# Substitutions in a nanobody designed against the molybdopterin synthase sulfur carrier subunit

The target was the molybdopterin synthase sulfur carrier subunit from Alphaproteobacteria: MPETTRTLHILYFAWLRERVGRSEEELDVPDRVRTVADLIEHLASRDVAHETAFQNRRTVRCAVNQEFAHPLTELQTGDEVAFFPPVTGG

The starting nanobody, numbered sequentially rather than by an antibody scheme: QVQLVESGGGLVQAGGSLRLSCAASGSVDSIDDTGWYRQAPGKERELVAAINLESGETYYADSVKGRFTISRDNAKNTVYLQMNSLKPEDTAVYYCAALSYDTWRIYWGQGTQVTVSS

Folding the sequences together gives this model.
């Protein structure tokens, strides 16, 4: 009955923001959403806007708490997770 | 379906070195980001190092930077973790994990014990 969840602050930048239609959201995710990769899949399954934004999942870059993160990086409740496209100039 | 098999763990004295191997089999063409986690007794699991198999881009936790090196041999579907200058606090079970971009799921090995004695 009780569900274990993680509460995350999600930020969207650049064309990800345009495609999702918002710059940020606070989201409770299920316990099975443990990594950045899990989060991307969870977000992509929510609706067409998120699905389109994360269509090419391999190219989406991520930062957790303002530090570069890998898709295998694990998430904790209270984490700030930023998504942005790859940038050519760094 | 991807299977991951770790090897190379064991007992080593502080200051020593070990090399862990993670051999992937099954649907290996779909795996990409591959890495090593560790979990010490009473501690949360942590990502130690990771590599993108296509680009070769690497990630290291701050606690291991300069001491550990992740590398790949795509022909053998194997990822390695070279662990140098080992410390007792590196003692943990080390798990290999690989992300499949077909299923967008992470596959896990069974773990290999690394014990660093003082």
């Amino acid at each position: 009955m009780p569900e274990t969840t993680r509460t995350l602050h999600i930020l969207y930048f650049a064309w990800l923001r345009e495609r999702v239609g918002r710059s940020e959201e606070e989201l409770d995710v299920p316990d099975r959403v443990r990594t950045v990769a899990d989060l991307i899949e969870h977000l992509a399954s929510r609706d067409v806007a998120h699905e389109t934004a994360f269509q090419n999942r391999r190219t989406v870059r991520c930062a957790v708490n303002q530090e570069f993160a890998h898709p295998l990086t694990e998430l904790q409740t209270g984490d700030e997770v930023a998504f942005f496209p790859p940038v050519t100039g760094g | 379906q991807v299977q991951l098999v770790e090897s190379g763990g064991g007992l080593v004295q502080a200051g020593g070195s070990l090399r862990l191997s993670c051999a992937a089999s099954g649907s290996v063409d779909s795996i990409d980001d591959t890495g090593w986690y560790r979990q010490a007794p009473g501690k949360e699991r942590e990502l130690v190092a990771a590599i993108n198999l296509e680009s070769g881009e690497t990630y290291y936790a701050d606690s291991v930077k300069g001491r550990f090196t992740i590398s790949r041999d795509n022909a053998k579907n194997t990822v390695y973790l070279q662990m140098n200058s080992l410390k007792p606090e590196d003692t943990a079970v080390y798990y290999c994990a690989a992300l499949s971009y077909d299923t967008w799921r992470i596959y896990w090995g069974q773990g290999t014990q690394v014990t660093v004695s003082s």

All structures and outcomes here came from computational prediction, with nothing measured in an assay.

## Aspartate at 100 and 103

In this binder, aspartate in place of both Ser100 and Thr103 boosted predicted binding. Neither CDR3 position held a lasting contact with the target before or after, so direct contacts did not explain the gain. The added negative charge may have suited a site containing the target's Arg57 and Arg58. This variant became the parent, the design on which further substitutions were made.

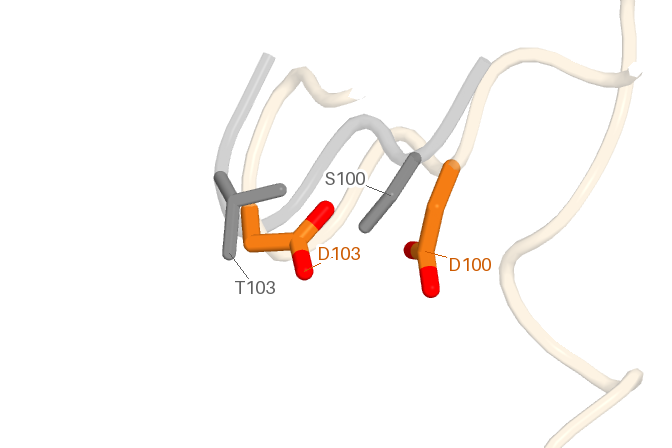
Aspartate in place of Ser100 and Thr103, with old side chains gray and new ones orange; target residues, blue in close-ups, are too distant to appear. Only one of the repeated predictions is pictured each time, with dashes for its possible hydrogen bonds; the discussion ignores those that don't recur across predictions.

## Glutamate at 33, valine at 97

Glutamate in place of Asp33, with valine in place of Ala97, appeared to impair modelled binding severely. In the parent, Asp33 of CDR1 hydrogen-bonded to the target's His70 and lay against Pro71, while Ala97 of CDR3 grazed the target's Leu72. The variant could not be placed reliably on the target. Either larger side chain might have disturbed the fit.

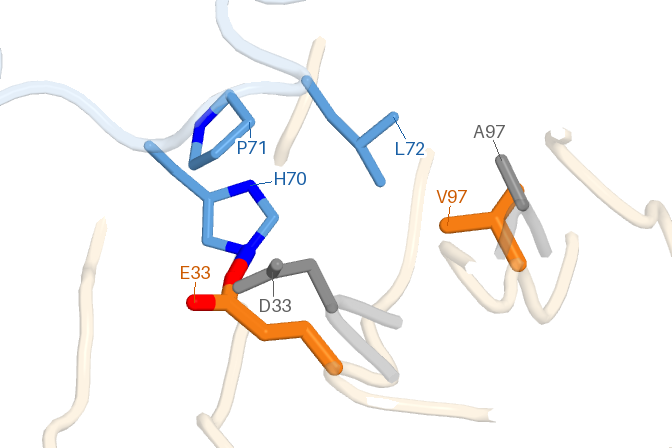
Glutamate in place of Asp33 and valine in place of Ala97, with target His70, Pro71 and Leu72.

## Glycine at 32, glutamine at 35

Introduced into the binder, glycine in place of Asp32 and glutamine in place of Gly35 gave a predicted affinity that was badly compromised. The original CDR1 residues only brushed the target's Arg58 and Leu72, respectively, and the variant had no convincing bound arrangement. Glutamine may have needed more room than position 35 offered, or the new glycine may have loosened the loop.

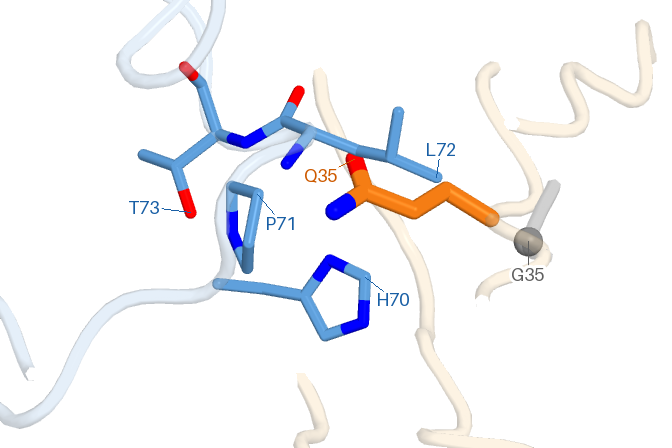
Glutamine in place of Gly35, overlaid on the parent's pose, with target His70, Pro71, Leu72 and Thr73.

## Aspartate at 54, arginine at 101

Aspartate in place of Glu54 and arginine in place of Tyr101 left the nanobody a weaker predicted binder. Position 54 in CDR2 made no persistent contact with either acid. Tyr101 in CDR3 had rested against the target's Arg58, and arginine kept that contact while bringing like charges together. Repulsion was a plausible cause, though this pair did not isolate it.

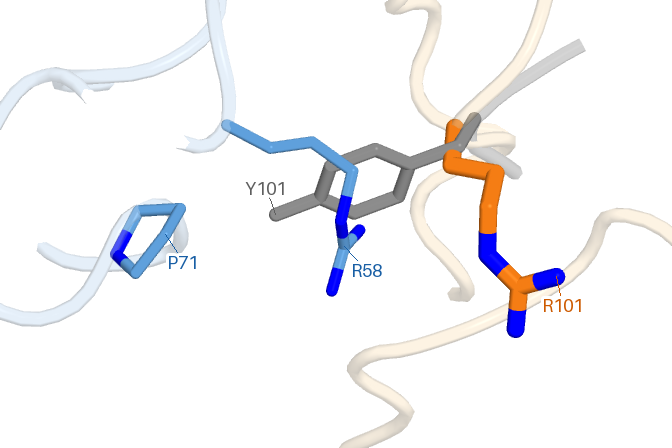
Arginine in place of Tyr101, with target Arg58 and Pro71.

## Glutamine at 32

Glutamine in place of Asp32 left the predicted stability of the complex essentially unchanged. Both side chains only skimmed the target's Arg58, suggesting that the negative charge contributed little here. The parent was kept.

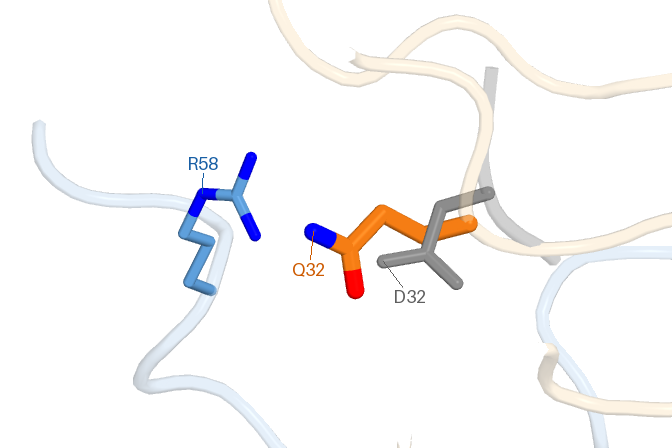
Glutamine in place of Asp32, with target Arg58.

## Methionine at 34

Methionine in place of Thr34 probably impaired binding, according to the prediction. Old and new residues alike made only marginal contact with the target's Leu72, so the interface offered no clear explanation. A long, flexible side chain may have supported CDR1 less well than compact threonine.

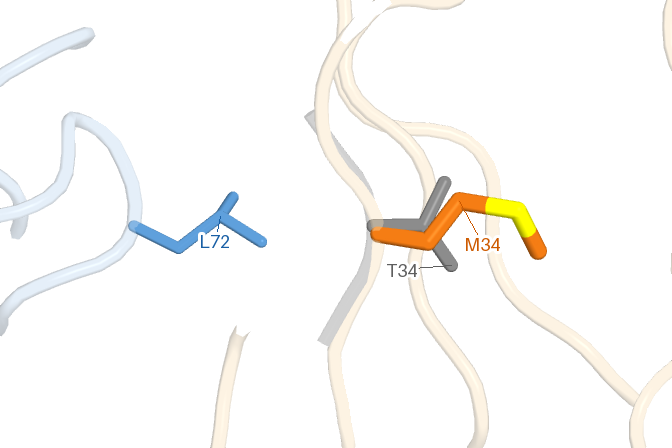
Methionine in place of Thr34, with target Leu72.

## Asparagine at 32, isoleucine at 97

In this binder, asparagine in place of Asp32 and isoleucine in place of Ala97 sharply reduced predicted binding. The parent's residues had lightly touched the target's Arg58 and Leu72, respectively, and no dependable complex emerged for the variant. A larger, branched residue at 97 had again accompanied a steep loss. That suggested crowding, although neither substitution at 97 was tested alone.

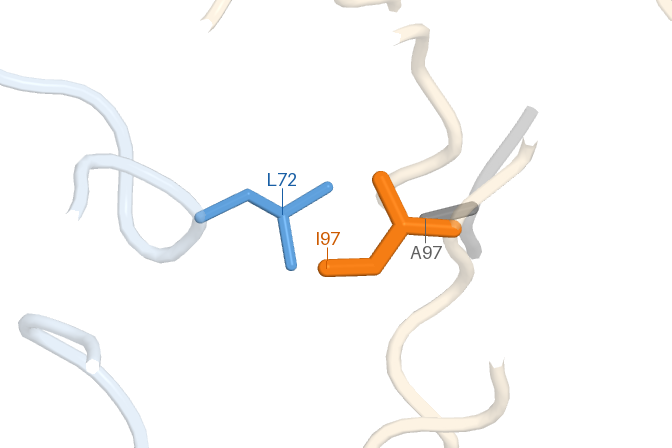
Isoleucine in place of Ala97, with target Leu72.

## Asparagine at 33

Asparagine in place of Asp33 appeared to improve modelled binding to the target. The amide kept the hydrogen bond to the target's His70 and the contact with Pro71, and now also packed against His70. Elsewhere, the binder's Trp104 gained contact with the target's Arg58.

Asparagine is about the size of aspartate but cheaper to remove from water, which may have let it settle closer. This variant became the parent.

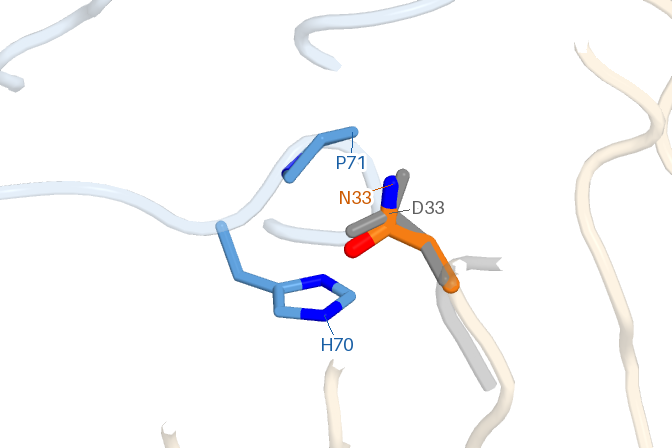
Asparagine in place of Asp33, with target His70 and Pro71.

## Isoleucine at 32, tryptophan at 33

Isoleucine in place of Asp32 and tryptophan in place of Asn33 made the nanobody a stronger predicted binder. In this parent, Asp32 had formed a salt bridge with the target's Arg58, and isoleucine packed against that arginine instead. Tryptophan gave up the hydrogen bond to the target's His70 but spread across His70, Pro71 and Leu72.

The binder's Leu47 also gained a backbone hydrogen bond to target Glu74, and its Tyr59 met target His70. Its Ala50 lost contact with that histidine, as did its Trp104 with target Arg58. Broader nonpolar packing seemed to outweigh the lost polar interactions, though the credit belonged to the pair. Both substitutions were carried forward.

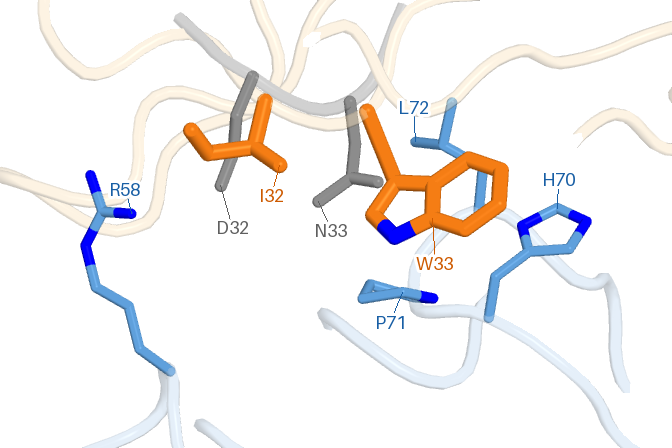
Isoleucine in place of Asp32 and tryptophan in place of Asn33, with target Arg58, His70, Pro71 and Leu72.

## Phenylalanine at 104, threonine at 106

Phenylalanine in place of Trp104 and threonine in place of Ile106 greatly destabilized the modelled complex. Phenylalanine retained packing with the target's Ala37, Ile40, Glu41 and Arg57, but no longer reached Pro71. Lacking tryptophan's ring NH, it also lost the hydrogen bond to the backbone of target Ala37. The smaller, polar threonine gave up isoleucine's contacts with the target's Thr35 and Leu72. Either CDR3 change could have driven the loss.

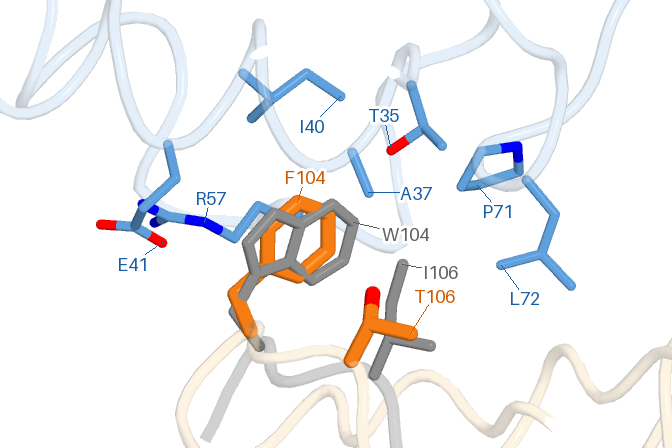
Phenylalanine in place of Trp104 and threonine in place of Ile106, with target residues including Thr35, Ala37, Pro71 and Leu72.

## Valine at 34

Valine in place of Thr34 probably made no difference to binding, as computed. Both residues just grazed the target's Leu72. Valine has nearly the shape of threonine without the hydroxyl, so shape seemed to matter more here than hydrogen bonding. The parent kept threonine.

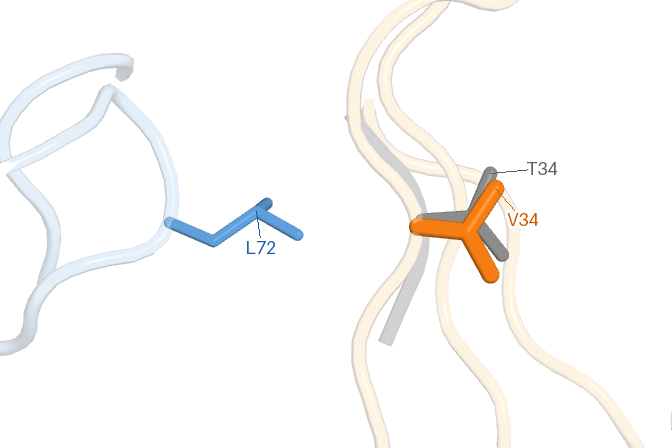
Valine in place of Thr34, with target Leu72.

## Aspartate at 33 and 54

In this binder, aspartate in place of both Trp33 and Glu54 greatly reduced predicted binding. Position 33 held on to the target's Pro71 but lost His70 and Leu72, and the backbone hydrogen bond from binder Leu47 to target Glu74 disappeared. Position 54 formed a salt bridge with target Arg58 both before and after, making the missing tryptophan the likelier cause.

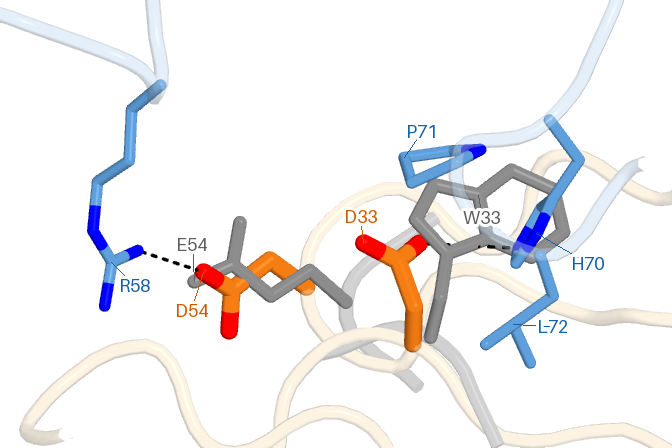
Aspartate in place of Trp33 and Glu54, with target Arg58, His70, Pro71 and Leu72.

## Valine at 34, aspartate at 54

Valine in place of Thr34, with aspartate in place of Glu54, appeared to have no real effect on modelled binding. Position 34 still brushed the target's Leu72, while the shorter acid at 54 went from a salt bridge with target Arg58 to a glancing contact. That bridge therefore seemed dispensable, which also pointed to position 33 as the source of the previous loss. The parent was retained.

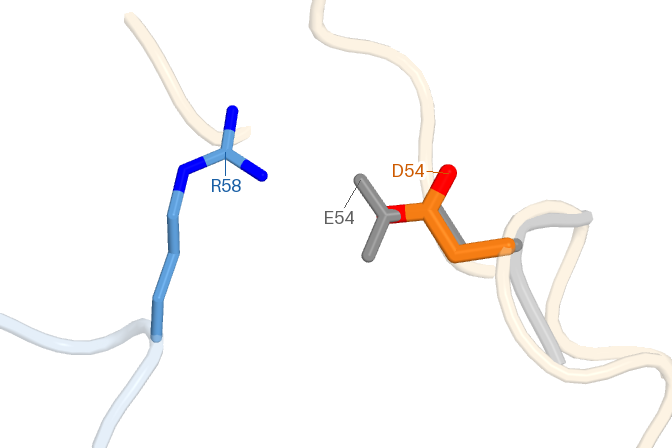
Aspartate in place of Glu54, with target Arg58.

## Arginine at 101

Introduced alone, arginine in place of Tyr101 gave a predicted affinity that was severely compromised. Like tyrosine, it lay against the target's Arg58, but it set one positive charge beside another. The binder's Ile32 lost its contact with that target arginine, while its Trp104 gained one. This time the loss belonged to a single substitution, with repulsion the likely reason.

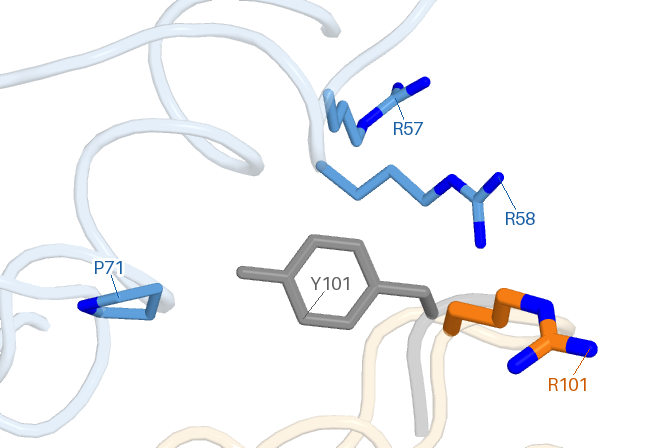
Arginine in place of Tyr101, with target Arg57, Arg58 and Pro71.

## Glutamine at 59, proline at 101

Glutamine in place of Tyr59 and proline in place of Tyr101 left the nanobody a far weaker predicted binder. The tyrosines, in CDR2 and CDR3, had leaned on the target's His70 and Arg58, respectively. The variant's position on the target was too uncertain to read contacts from. Lost aromatic packing, or proline's constraint on the loop backbone, could have been responsible.

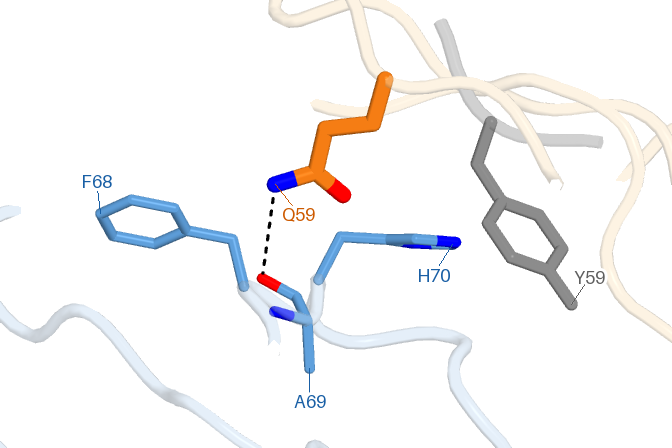
Glutamine in place of Tyr59, with target Phe68, Ala69 and His70.

## Serine at 33

Serine in place of Trp33 destabilized the predicted complex. The small side chain reached the target's Pro71 but no longer His70 or Leu72. The binder's Ala50 regained contact with that histidine without making up the difference. With no charge added, the loss supported the idea that tryptophan's broad surface was itself useful.

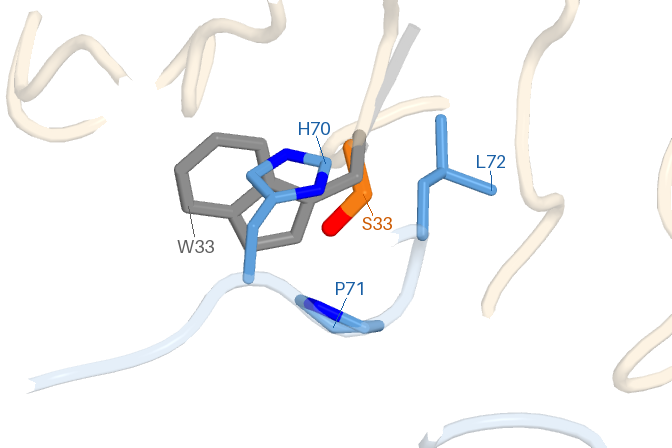
Serine in place of Trp33, with target His70, Pro71 and Leu72.

## Threonine at 32, aspartate at 101

Threonine in place of Ile32 and aspartate in place of Tyr101 probably impaired binding, judging by the prediction. Both original residues had packed against the target's Arg58. Aspartate formed a salt bridge with it, but threonine hardly reached it, and the binder's Leu99 lost contact with target Ala37. Pairing charges apparently did not repay the lost packing.

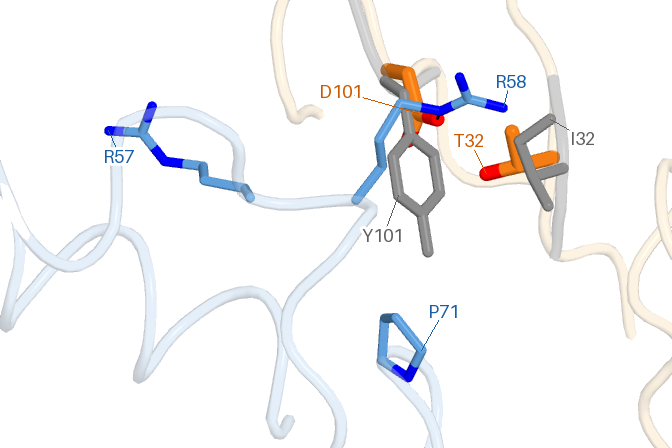
Threonine in place of Ile32 and aspartate in place of Tyr101, with target Arg57, Arg58 and Pro71.

## Leucine at 32, aspartate at 34

In this binder, leucine in place of Ile32 and aspartate in place of Thr34 reduced predicted binding drastically. Leucine only brushed the target's Arg58, where isoleucine had packed, and position 34 stayed at the edge of target Leu72. These modest changes did not readily explain so large a drop. A charge at 34 may have unsettled CDR1, but the two effects were not separated.

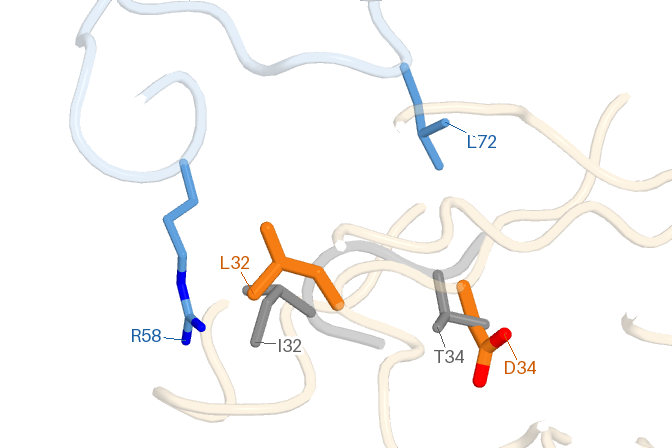
Leucine in place of Ile32 and aspartate in place of Thr34, with target Arg58 and Leu72.

## The resulting design

The best design carried isoleucine in place of Asp32, tryptophan in place of Asp33, and aspartate in place of both Ser100 and Thr103. It was predicted to bind far better than the starting nanobody, with a confidently modelled interface.

Its sequence: QVQLVESGGGLVQAGGSLRLSCAASGSVDSIIWTGWYRQAPGKERELVAAINLESGETYYADSVKGRFTISRDNAKNTVYLQMNSLKPEDTAVYYCAALDYDDWRIYWGQGTQVTVSS

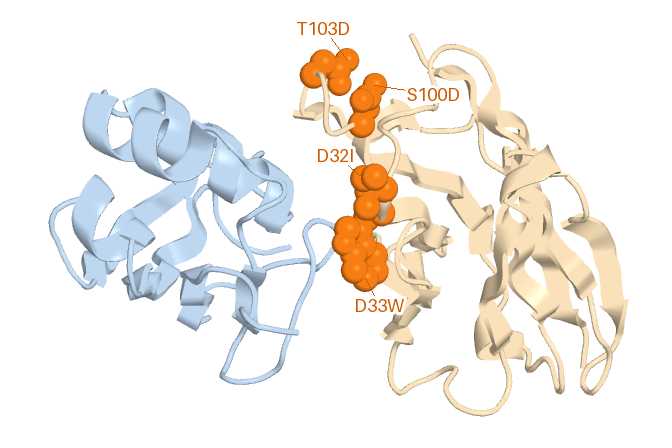
The whole final complex, with the target pale blue, the binder pale orange and side chains that differ from the start as orange spheres.

## What this target wants from a binder

The predictions favored broad packing over the target's His70, Pro71 and Leu72, best supplied by tryptophan at binder position 33, with the binder's Tyr59 alongside. In CDR3, they favored keeping Trp104 and Ile106, which were tested only together. The tryptophan combined a large ring with a hydrogen bond to target Ala37, and the isoleucine covered target Thr35 and Leu72.

Around the target's Arg58, the preferred binder residues were a branched, nonpolar Ile32 and an aromatic Tyr101, while salt bridges to that arginine seemed to count for little. The aspartates at binder positions 100 and 103 helped as a pair, without steady contacts. The framework's Tyr37, Arg45 and Leu47 met the target's Glu74 but were never varied.

The predictions argued against arginine at binder position 101 and against small residues replacing Trp33. Position 34 did best with compact, branched threonine or valine. On less direct evidence, from paired substitutions only, the predictions also favored leaving the binder's Gly35 and Ala97 small.